An aspartate on a short helix stands out at one edge of this binding site, beside a largely nonpolar patch of strand and loop residues. The target is a YlxR domain-containing protein from Bowdeniella nasicola, and the binder is a 124-residue nanobody. Every complex here is a computer model, so every binding outcome is a prediction, with nothing measured.

Target sequence: MSDVVHVPERTCVGCRTRAPRDQLIRFVLREGRACYDPQAAASGRGAWLHPDETCRQAALRNRGMSRAFRTQVLAIDEITQ

Starting binder: QVQLQESGGGLVQTGGSLRLSCKASGRTDDIFLMAWSRQAPGKQREFVASIRVSRGSAYYSGSVKGRFTVSRDNAKETVYLQMNDLKPEDSAVYYCAAIVVRLRGGILRIPEYWGRGTQVTVSS

Folding the sequences together gives this model.
């Protein structure tokens, strides 16, 4: 009898598909800003994003951070390649 | 600045196995994911598998799940793709990619680095 290792899934705010959380980067909302959470351990609601250019661009176009946090996001940490 | 070198490609018969390697060099300490993609002639490049480098958890496309295994070495600078039960449909150039996530000076940078690829050909 073997145990199945399960990593919880989250929805990417860019492409809107589910993926294991270990494949995604996490942001948390702080004073209207979506802030990168490198340890994925900060308190509060998280927004999750594939770390690729396609999903980054999609999240900007579709206002994915504001949708995920259920409020208007006034700023996000600058993301570049 | 990450450089990637794939190796291990070749010609193999249907049902056979190959093991691909991808060595990362340069500034590798912030690599978040390493991934394998492939491109067959006349087709778009498609995702194959990825591994979260710091944690070792892997993710696979449906077409290879159960046949391919991605793993990493202890230094977390080389990843492997063990390909078993190969089919002609697996023939492609296989590319290694590294996705880095780096926060410096309040700027989050997510650069992607790609290798040149290695050819895998599965004969009938």
């Amino acid at each position: 009898m073997s145990d199945v290792v399960h990593v919880p899934e989250r929805t990417c705010v860019g492409c809107r598909t589910r993926a294991p959380r270990d494949q995604l980067i996490r942001f948390v909302l702080r004073e209207g800003r979506a802030c990168y959470d490198p340890q994925a351990a900060a308190s509060g609601r998280g927004a999750w994003l594939h770390p690729d250019e396609t999903c980054r661009q999609a999240a900007l176009r579709n206002r994915g951070m504001s949708r995920a946090f259920r409020t208007q996001v006034l700023a996000i940490d600058e993301i570049t390649q | 600045q990450v450089q990637l070198q794939e190796s291990g490609g070749g010609l193999v018969q249907t049902g056979g196995s190959l093991r691909l390697s991808c060595k990362a060099s340069g500034r590798t300490d912030d690599i978040f994911l390493m991934a394998w993609s492939r491109q067959a002639p006349g087709k778009q490049r498609e995702f194959v598998a990825s591994i979260r480098v710091s944690r070792g958890s892997a993710y696979y496309s449906g077409s290879v799940k159960g046949r391919f295994t991605v793993s990493r070495d202890n230094a977390k600078e080389t990843v492997y793709l063990q390909m078993n039960d190969l089919k002609p449909e697996d023939s492609a150039v296989y590319y290694c990619a590294a996705i880095v996530v780096r926060l410096r000076g309040g700027i989050l940078r997510i650069p992607e680095y790609w290798g040149r690829g290695t050819q895998v050909t599965v004969s009938s």

Numbering runs sequentially along each chain, without an antibody scheme. Mutated residues are the binder's, and the residues they touch are the target's. Initially, CDR2 meets target D22 and Q23, while CDR1 and CDR3 cover the patch around target I25, F27, Y36 and P51. Each candidate is made from and compared with the reference, the best design so far.

Q: In CDR1, F32 rests on L24, I25 and P51; in CDR3, G106 grazes E78. What do F32->N and G106->Y do to binding?

A: They severely impair predicted binding, and no reliable pose emerges. Asparagine probably covers the nonpolar patch poorly, though tyrosine could also crowd the loop.

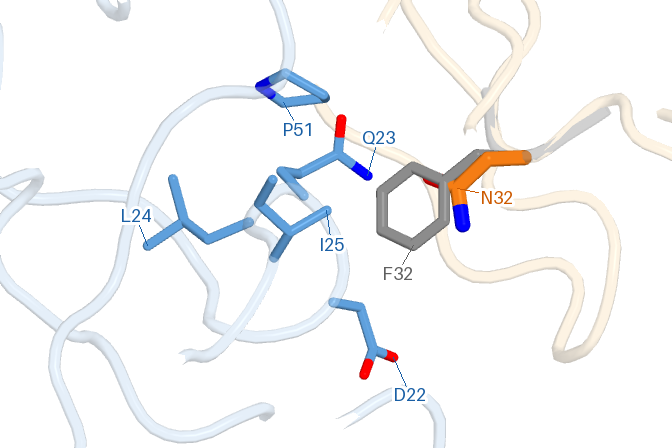
F32->N, overlaid on the reference pose near target L24, I25 and P51, with the old side chain gray, the new one orange and target residues blue. Dashes in these pictures mark polar contacts in a single prediction; the text goes by what most predictions agree on, which may be fewer bonds.

Q: R55 in CDR2 forms a salt bridge with D22 but lies near the like-charged R21, and I99 in CDR3 contacts P51. What outcome do you predict for R55->D with I99->T?

A: Complex formation is predicted to be strongly disfavoured, with no trustworthy placement of the binder. Aspartate may repel D22, while threonine offers P51 less nonpolar surface.

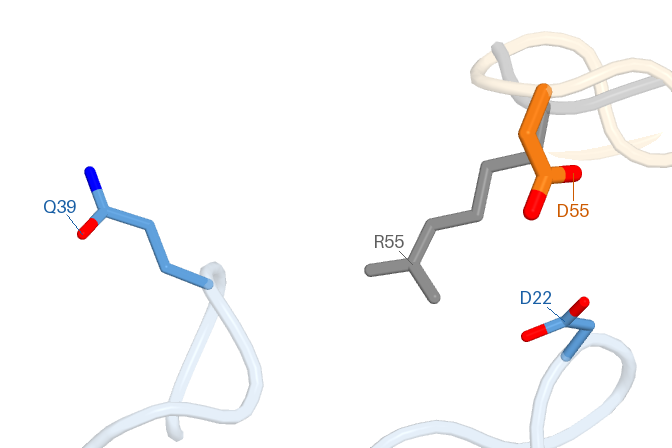
R55->D beside target D22 and Q39.

Q: In CDR3, L108 lies against F27, Y36 and I79, with backbone hydrogen bonds to E78 and T80, while E112 brushes D52. Should I prioritize L108->I with E112->R?

A: Yes, predicted binding rises, and both mutations enter the reference. I108 keeps the leucine's contacts, R112 lightly touches P51 and D52, and binder R55 is no longer close to target R21. Removing a negative charge near D52 may help, as may isoleucine's preference for an extended backbone, but neither is tested alone.

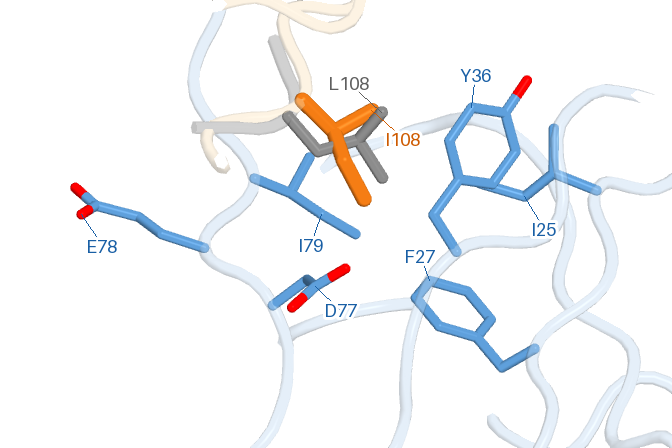
L108->I among target F27, Y36, E78 and I79.

Q: R52 in CDR2 leans on D22 and hydrogen-bonds to its backbone, and I108 sits against F27, Y36 and I79. Does R52->Y with I108->T improve recognition?

A: No, predicted recognition is far worse, and the pose is uncertain. Tyrosine may be unable to reproduce arginine's hydrogen bond, and threonine brings a hydroxyl into nonpolar surroundings.

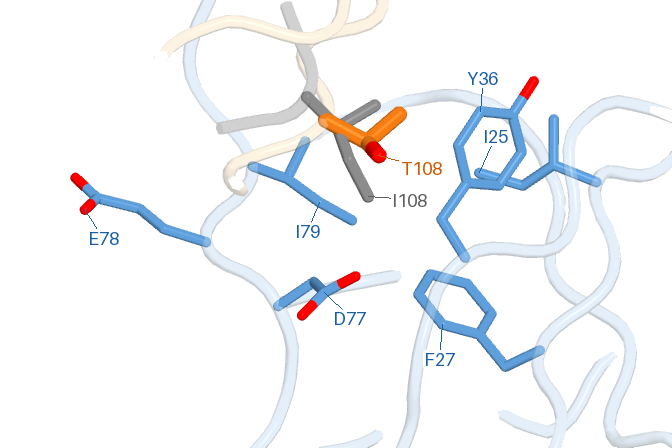
I108->T, overlaid on the reference pose near target F27, Y36 and I79.

Q: F32 covers L24, I25 and P51, and I108 covers F27, Y36 and I79. How do F32->H and I108->T affect binding strength?

A: Predicted strength decreases sharply, without a dependable pose. Both nonpolar contacts become more polar. Threonine at 108 has now appeared in two poor candidates, which makes it suspect without proving it responsible.

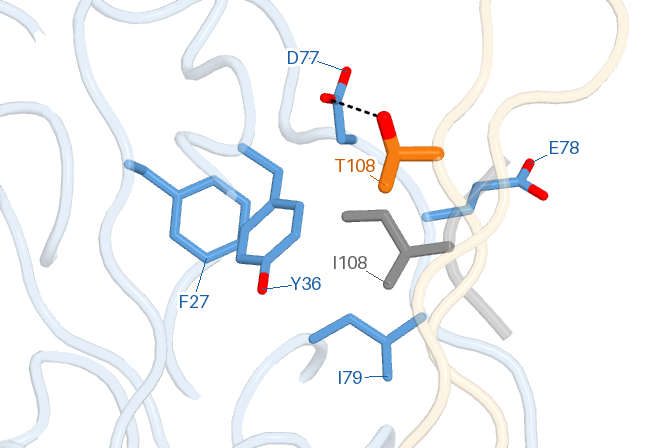
I108->T beside target F27, Y36 and I79.

Q: L33 in CDR1 touches Q23, while L103 in CDR3, initially against Y36, has no stable contact in this reference. What do L33->P and L103->G do to binding?

A: They greatly impair modelled binding, and the pose shifts. P33 makes no lasting contact, and G103 only skims Y36. Binder Y59 loses Q23 and I99 loses P51, although F32 gains Q23 and G106 gains a backbone bond to E78. Proline's rigidity and glycine's flexibility may disturb the loops.

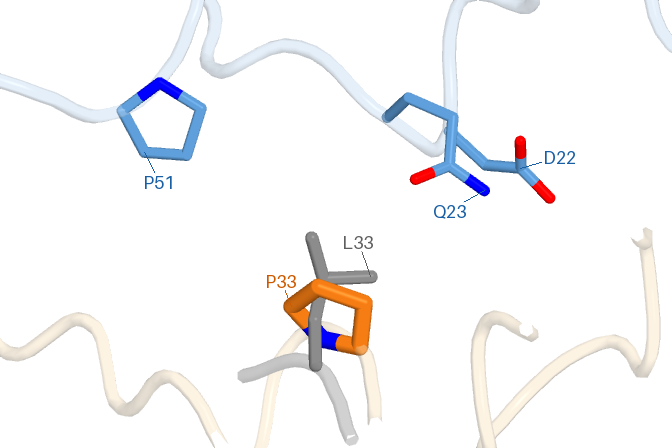
L33->P near target D22, Q23 and P51.

Q: R55 pairs with the charge of D22, and I110 in CDR3 contacts P51 and I79 while bonding to the T80 backbone. What do you predict for R55->K with I110->V?

A: Complex formation is predicted to be about the same, so the reference stays. K55 touches D22 without a salt bridge, and V110 retains the isoleucine's contacts. Binder R112 gains a salt bridge to D52, F32 reaches Q23, and V101 replaces I99 against P51. These small exchanges may cancel out.

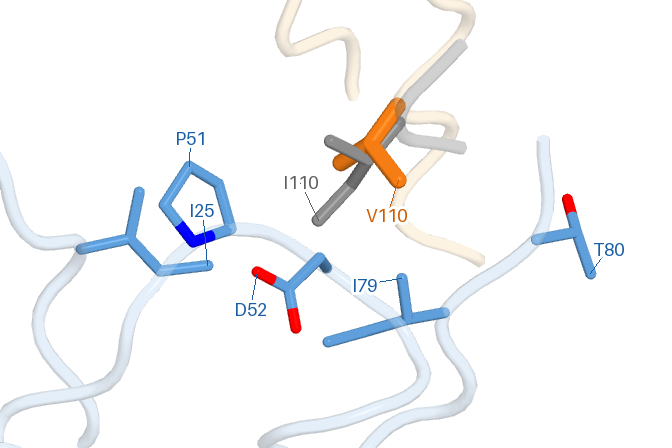
I110->V near target P51, I79 and T80.

Q: R55 has its salt bridge to D22, and R109 in CDR3 just reaches T80. Should I prioritize R55->P with R109->W?

A: No, predicted binding falls. P55 still touches D22, and W109 brushes I79, T80 and Q81, but binder L33 loses Q23 and R52 no longer lies snugly against D22. Proline may bend CDR2 unfavourably.

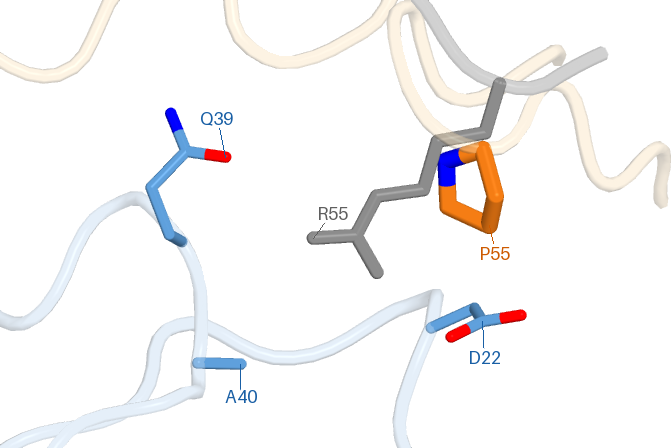
R55->P beside target D22, Q39 and A40.

Q: L33 contacts Q23, and V101 in CDR3 rests on I25 and Y36. Does L33->N with V101->I improve recognition?

A: No, predicted recognition worsens greatly. I101 keeps both contacts, but N33 only grazes D22. Binder F32 loses L24, and R55 again approaches target R21. A polar residue at 33 may unsettle its neighbour F32, though the extra bulk at 101 could also matter.

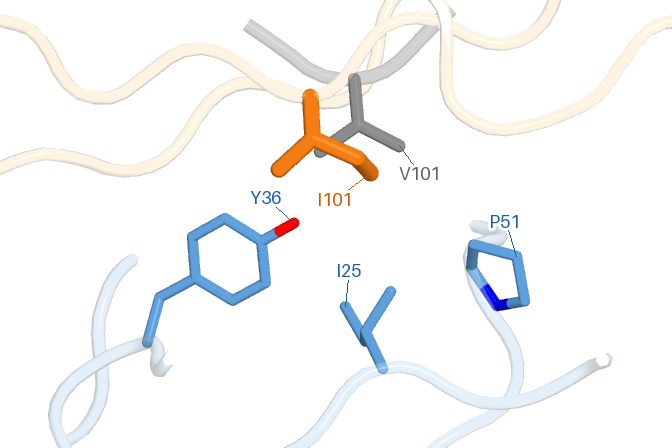
V101->I against target I25, Y36 and P51.

Q: R55 forms an ion pair with D22, and I99 sits on P51. How do R55->S and I99->L affect binding strength?

A: Predicted strength drops steeply, and no convincing pose remains. Serine may be too small to cover D22, or leucine's different branching may fit poorly against P51.

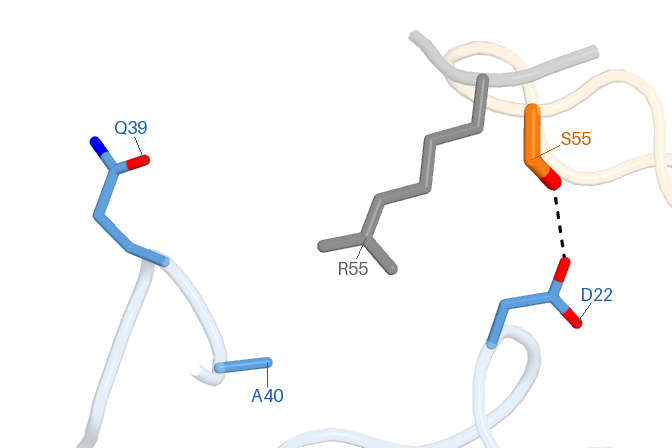
R55->S near target D22, Q39 and A40.

Q: L33 touches Q23, and Y59 in CDR2 lies across P20 and Q23. What do L33->P and Y59->R do to binding?

A: They badly impair predicted binding, leaving the pose unresolved. Both mutations alter the cover over Q23: proline may distort CDR1, and arginine replaces a flat ring with a flexible, charged chain.

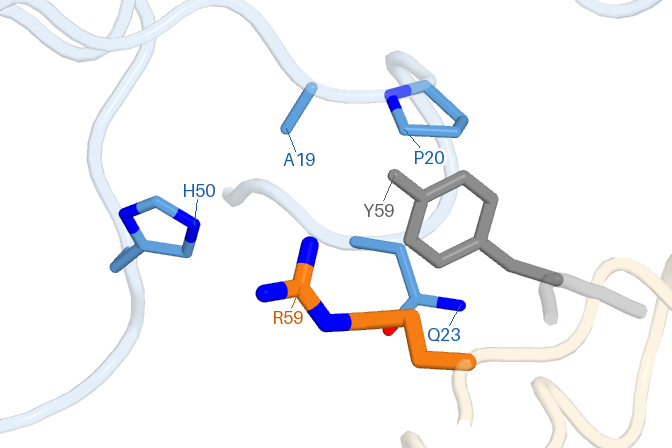
Y59->R near target P20, Q23 and H50.

Q: R55 is salt-bridged to D22, and I108 nestles against F27, Y36 and I79. What do you predict for R55->K with I108->N?

A: Complex formation is predicted to be heavily disfavoured, with no reliable pose. Lysine at 55 was tolerated alongside I110->V, so the likelier cause is the polar asparagine facing nonpolar target residues.

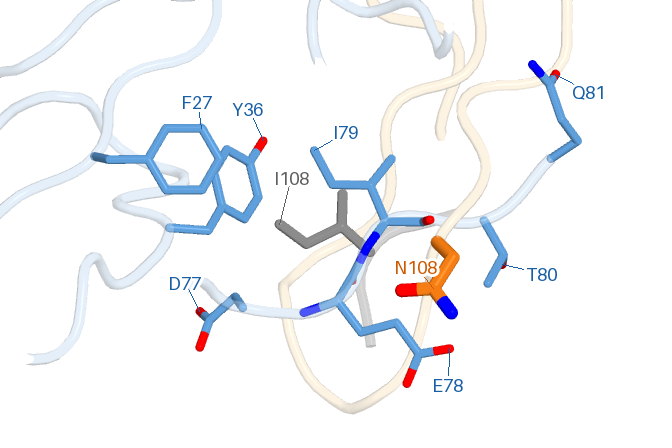
I108->N, overlaid on the reference pose near target F27, Y36 and I79.

Q: S57 in CDR2 touches and hydrogen-bonds to D22, while R112 lightly contacts P51 and D52. Should I prioritize S57->K with R112->L?

A: No, predicted binding falls a long way, and the binder cannot be placed with confidence. Lysine complements D22 in charge but may not fit where serine does, and leucine removes the positive charge near D52.

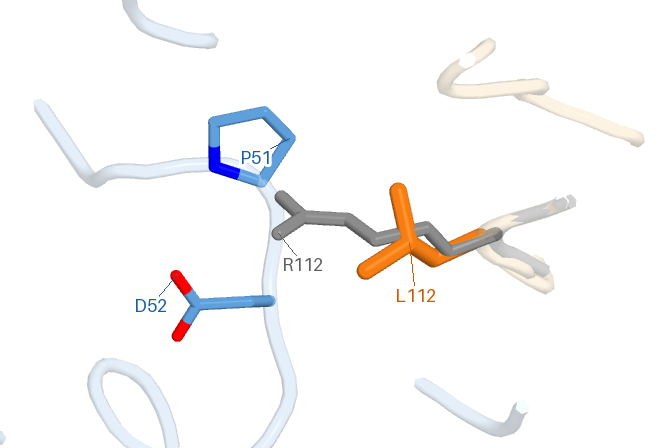
R112->L, overlaid on the reference pose beside target P51 and D52.

Q: F32 lies on L24, I25 and P51, and I108 on F27, Y36 and I79. Does F32->H with I108->Y improve recognition?

A: No, modelled recognition is much worse, and the pose is doubtful. Histidine keeps a ring but adds polarity, and tyrosine may be too large for a space that accepts leucine or isoleucine.

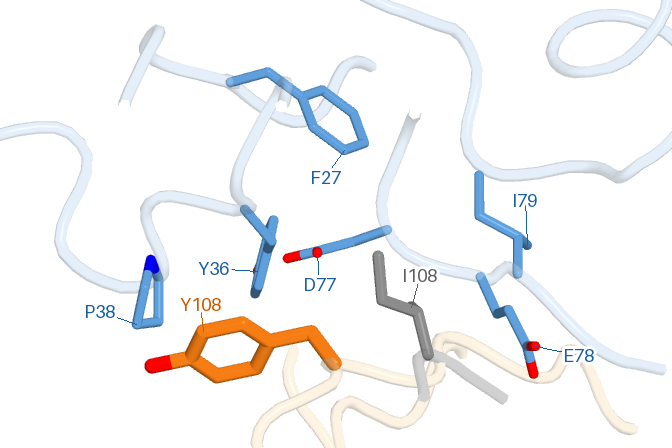
I108->Y among target F27, Y36, P38 and I79.

Q: F32 contacts L24, I25 and P51, and R55 pairs with D22. How do F32->T and R55->N affect binding strength?

A: Predicted strength decreases greatly, with no credible pose. Every replacement of F32 so far has been more polar and part of a much poorer candidate, suggesting that its ring matters, though another mutation has always come with it.

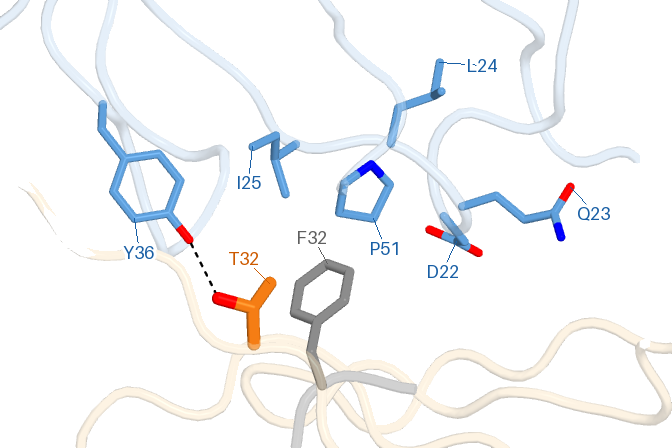
F32->T near target L24, I25 and P51.

Q: L33 rests against Q23, and L103 holds no consistent contact. What do L33->A and L103->R do to binding?

A: They strongly impair predicted binding, and no pose is dependable. Alanine may leave a gap beside CDR1, and arginine adds charge near Y36, but the contacts cannot establish the cause.

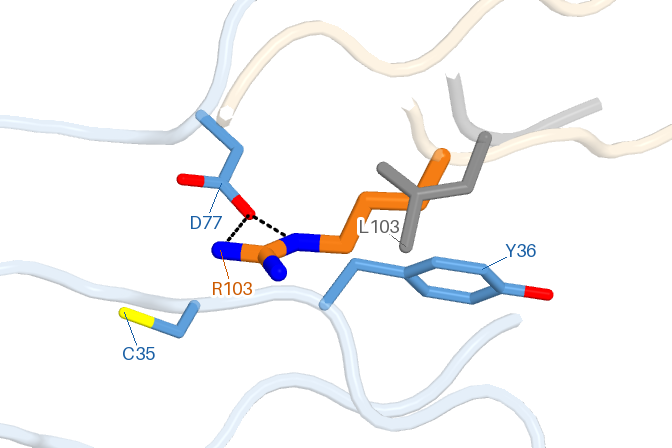
L103->R near target C35, Y36 and D77.

Q: R55 makes its salt bridge with D22, and I108 fits against F27, Y36 and I79. What do you predict for R55->H with I108->H?

A: Complex formation is predicted to be far less favourable, and the pose is unsettled. Histidine joins threonine, asparagine and tyrosine as a poorly faring choice at 108, consistent with a need for an aliphatic side chain. The share due to H55 is unknown.

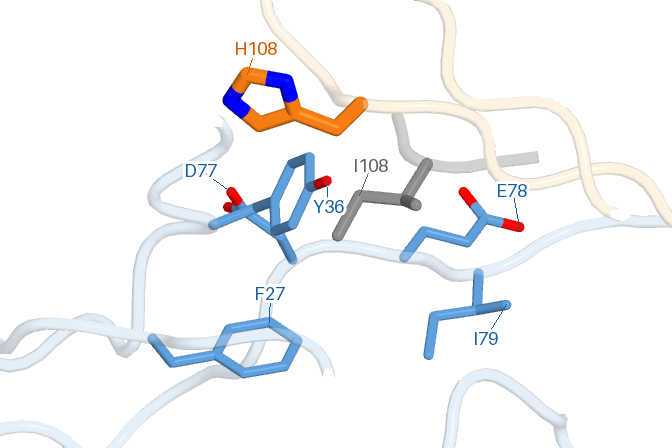
I108->H beside target F27, Y36 and I79.

Q: R55 pairs with D22, and R109 makes glancing contact with T80. Should I prioritize R55->L with R109->Y?

A: Yes, predicted binding rises, and both mutations join the reference. L55 lies against D22, Y109 has no persistent contact, and binder L103 now reaches target I76. The salt bridge is evidently dispensable. Leucine may supply enough cover by itself, but the gain could equally come from Y109 reshaping CDR3.

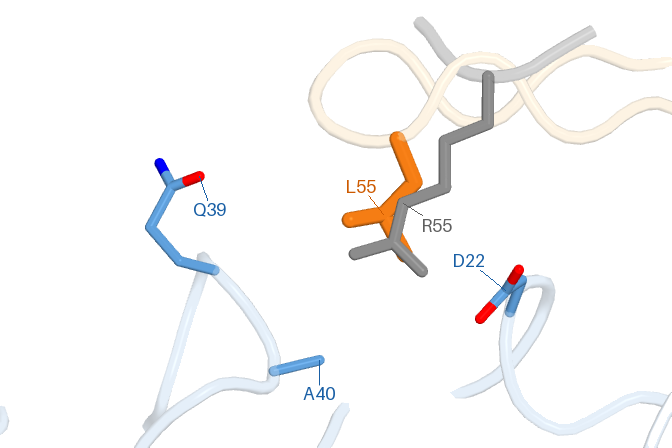
R55->L beside target D22, Q39 and A40.

Q: L33 touches Q23, while I107 in CDR3 makes no regular contact. Does L33->I with I107->L improve recognition?

A: Yes, predicted recognition improves, and this becomes the reference. I33 only brushes Q23 and P51, and L107 has no stable contact either. However, binder G106 gains a backbone hydrogen bond to I76, and I108 and I110 both reach I25. The benefit is probably indirect, through better seating of CDR3.

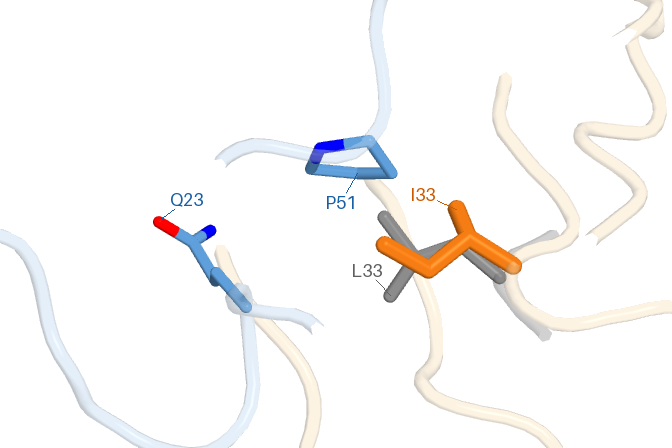
L33->I near target Q23 and P51.

That candidate is the best overall, carrying L33->I, R55->L, I107->L, L108->I, R109->Y and E112->R. Its predicted binding is far better than that of the starting design, and its interface is modelled with confidence.

Final binder: QVQLQESGGGLVQTGGSLRLSCKASGRTDDIFIMAWSRQAPGKQREFVASIRVSLGSAYYSGSVKGRFTVSRDNAKETVYLQMNDLKPEDSAVYYCAAIVVRLRGGLIYIPRYWGRGTQVTVSS

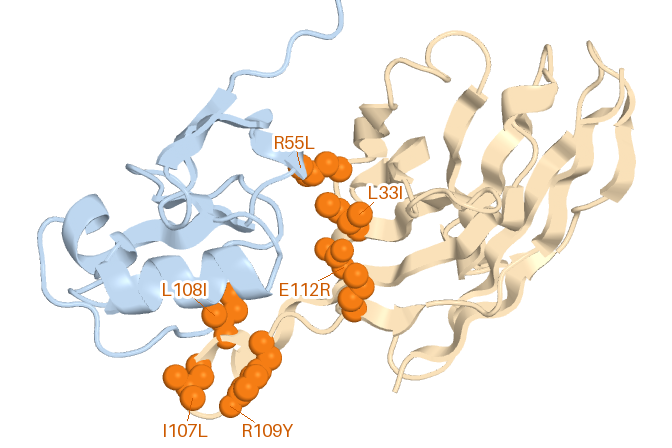
The whole final complex, with the target pale blue, the binder pale orange and side chains that differ from the start as orange spheres.

The predictions favour a binder that covers the target's nonpolar patch with well-fitted hydrophobic side chains. Binder F32 supplies a ring over L24, I25 and P51, I99 meets P51, and V101 meets I25 and Y36. L103 spans Y36 and I76 to E78, beside the backbone bond from G106 to I76. I108 and I110 share I25 and target R56, reaching F27 and P51 respectively. Leucine or isoleucine appears to suit binder positions 33 and 108, and valine seems tolerated at 110.

Around target D22, the models favour keeping the hydrogen bonds from binder R52 and the small S57, with Y59 against Q23. Binder R52 and S54 also bond to the backbone of target P38. Position 55 needs no charge and does well as leucine, while arginine at 112 plausibly suits the nearby target D52.

The predictions argue against polar replacements at 32, polar or aromatic ones at 108, proline at 33 or 55, and trading L33 for alanine or asparagine. Because mutations always came in pairs, these preferences remain inferences.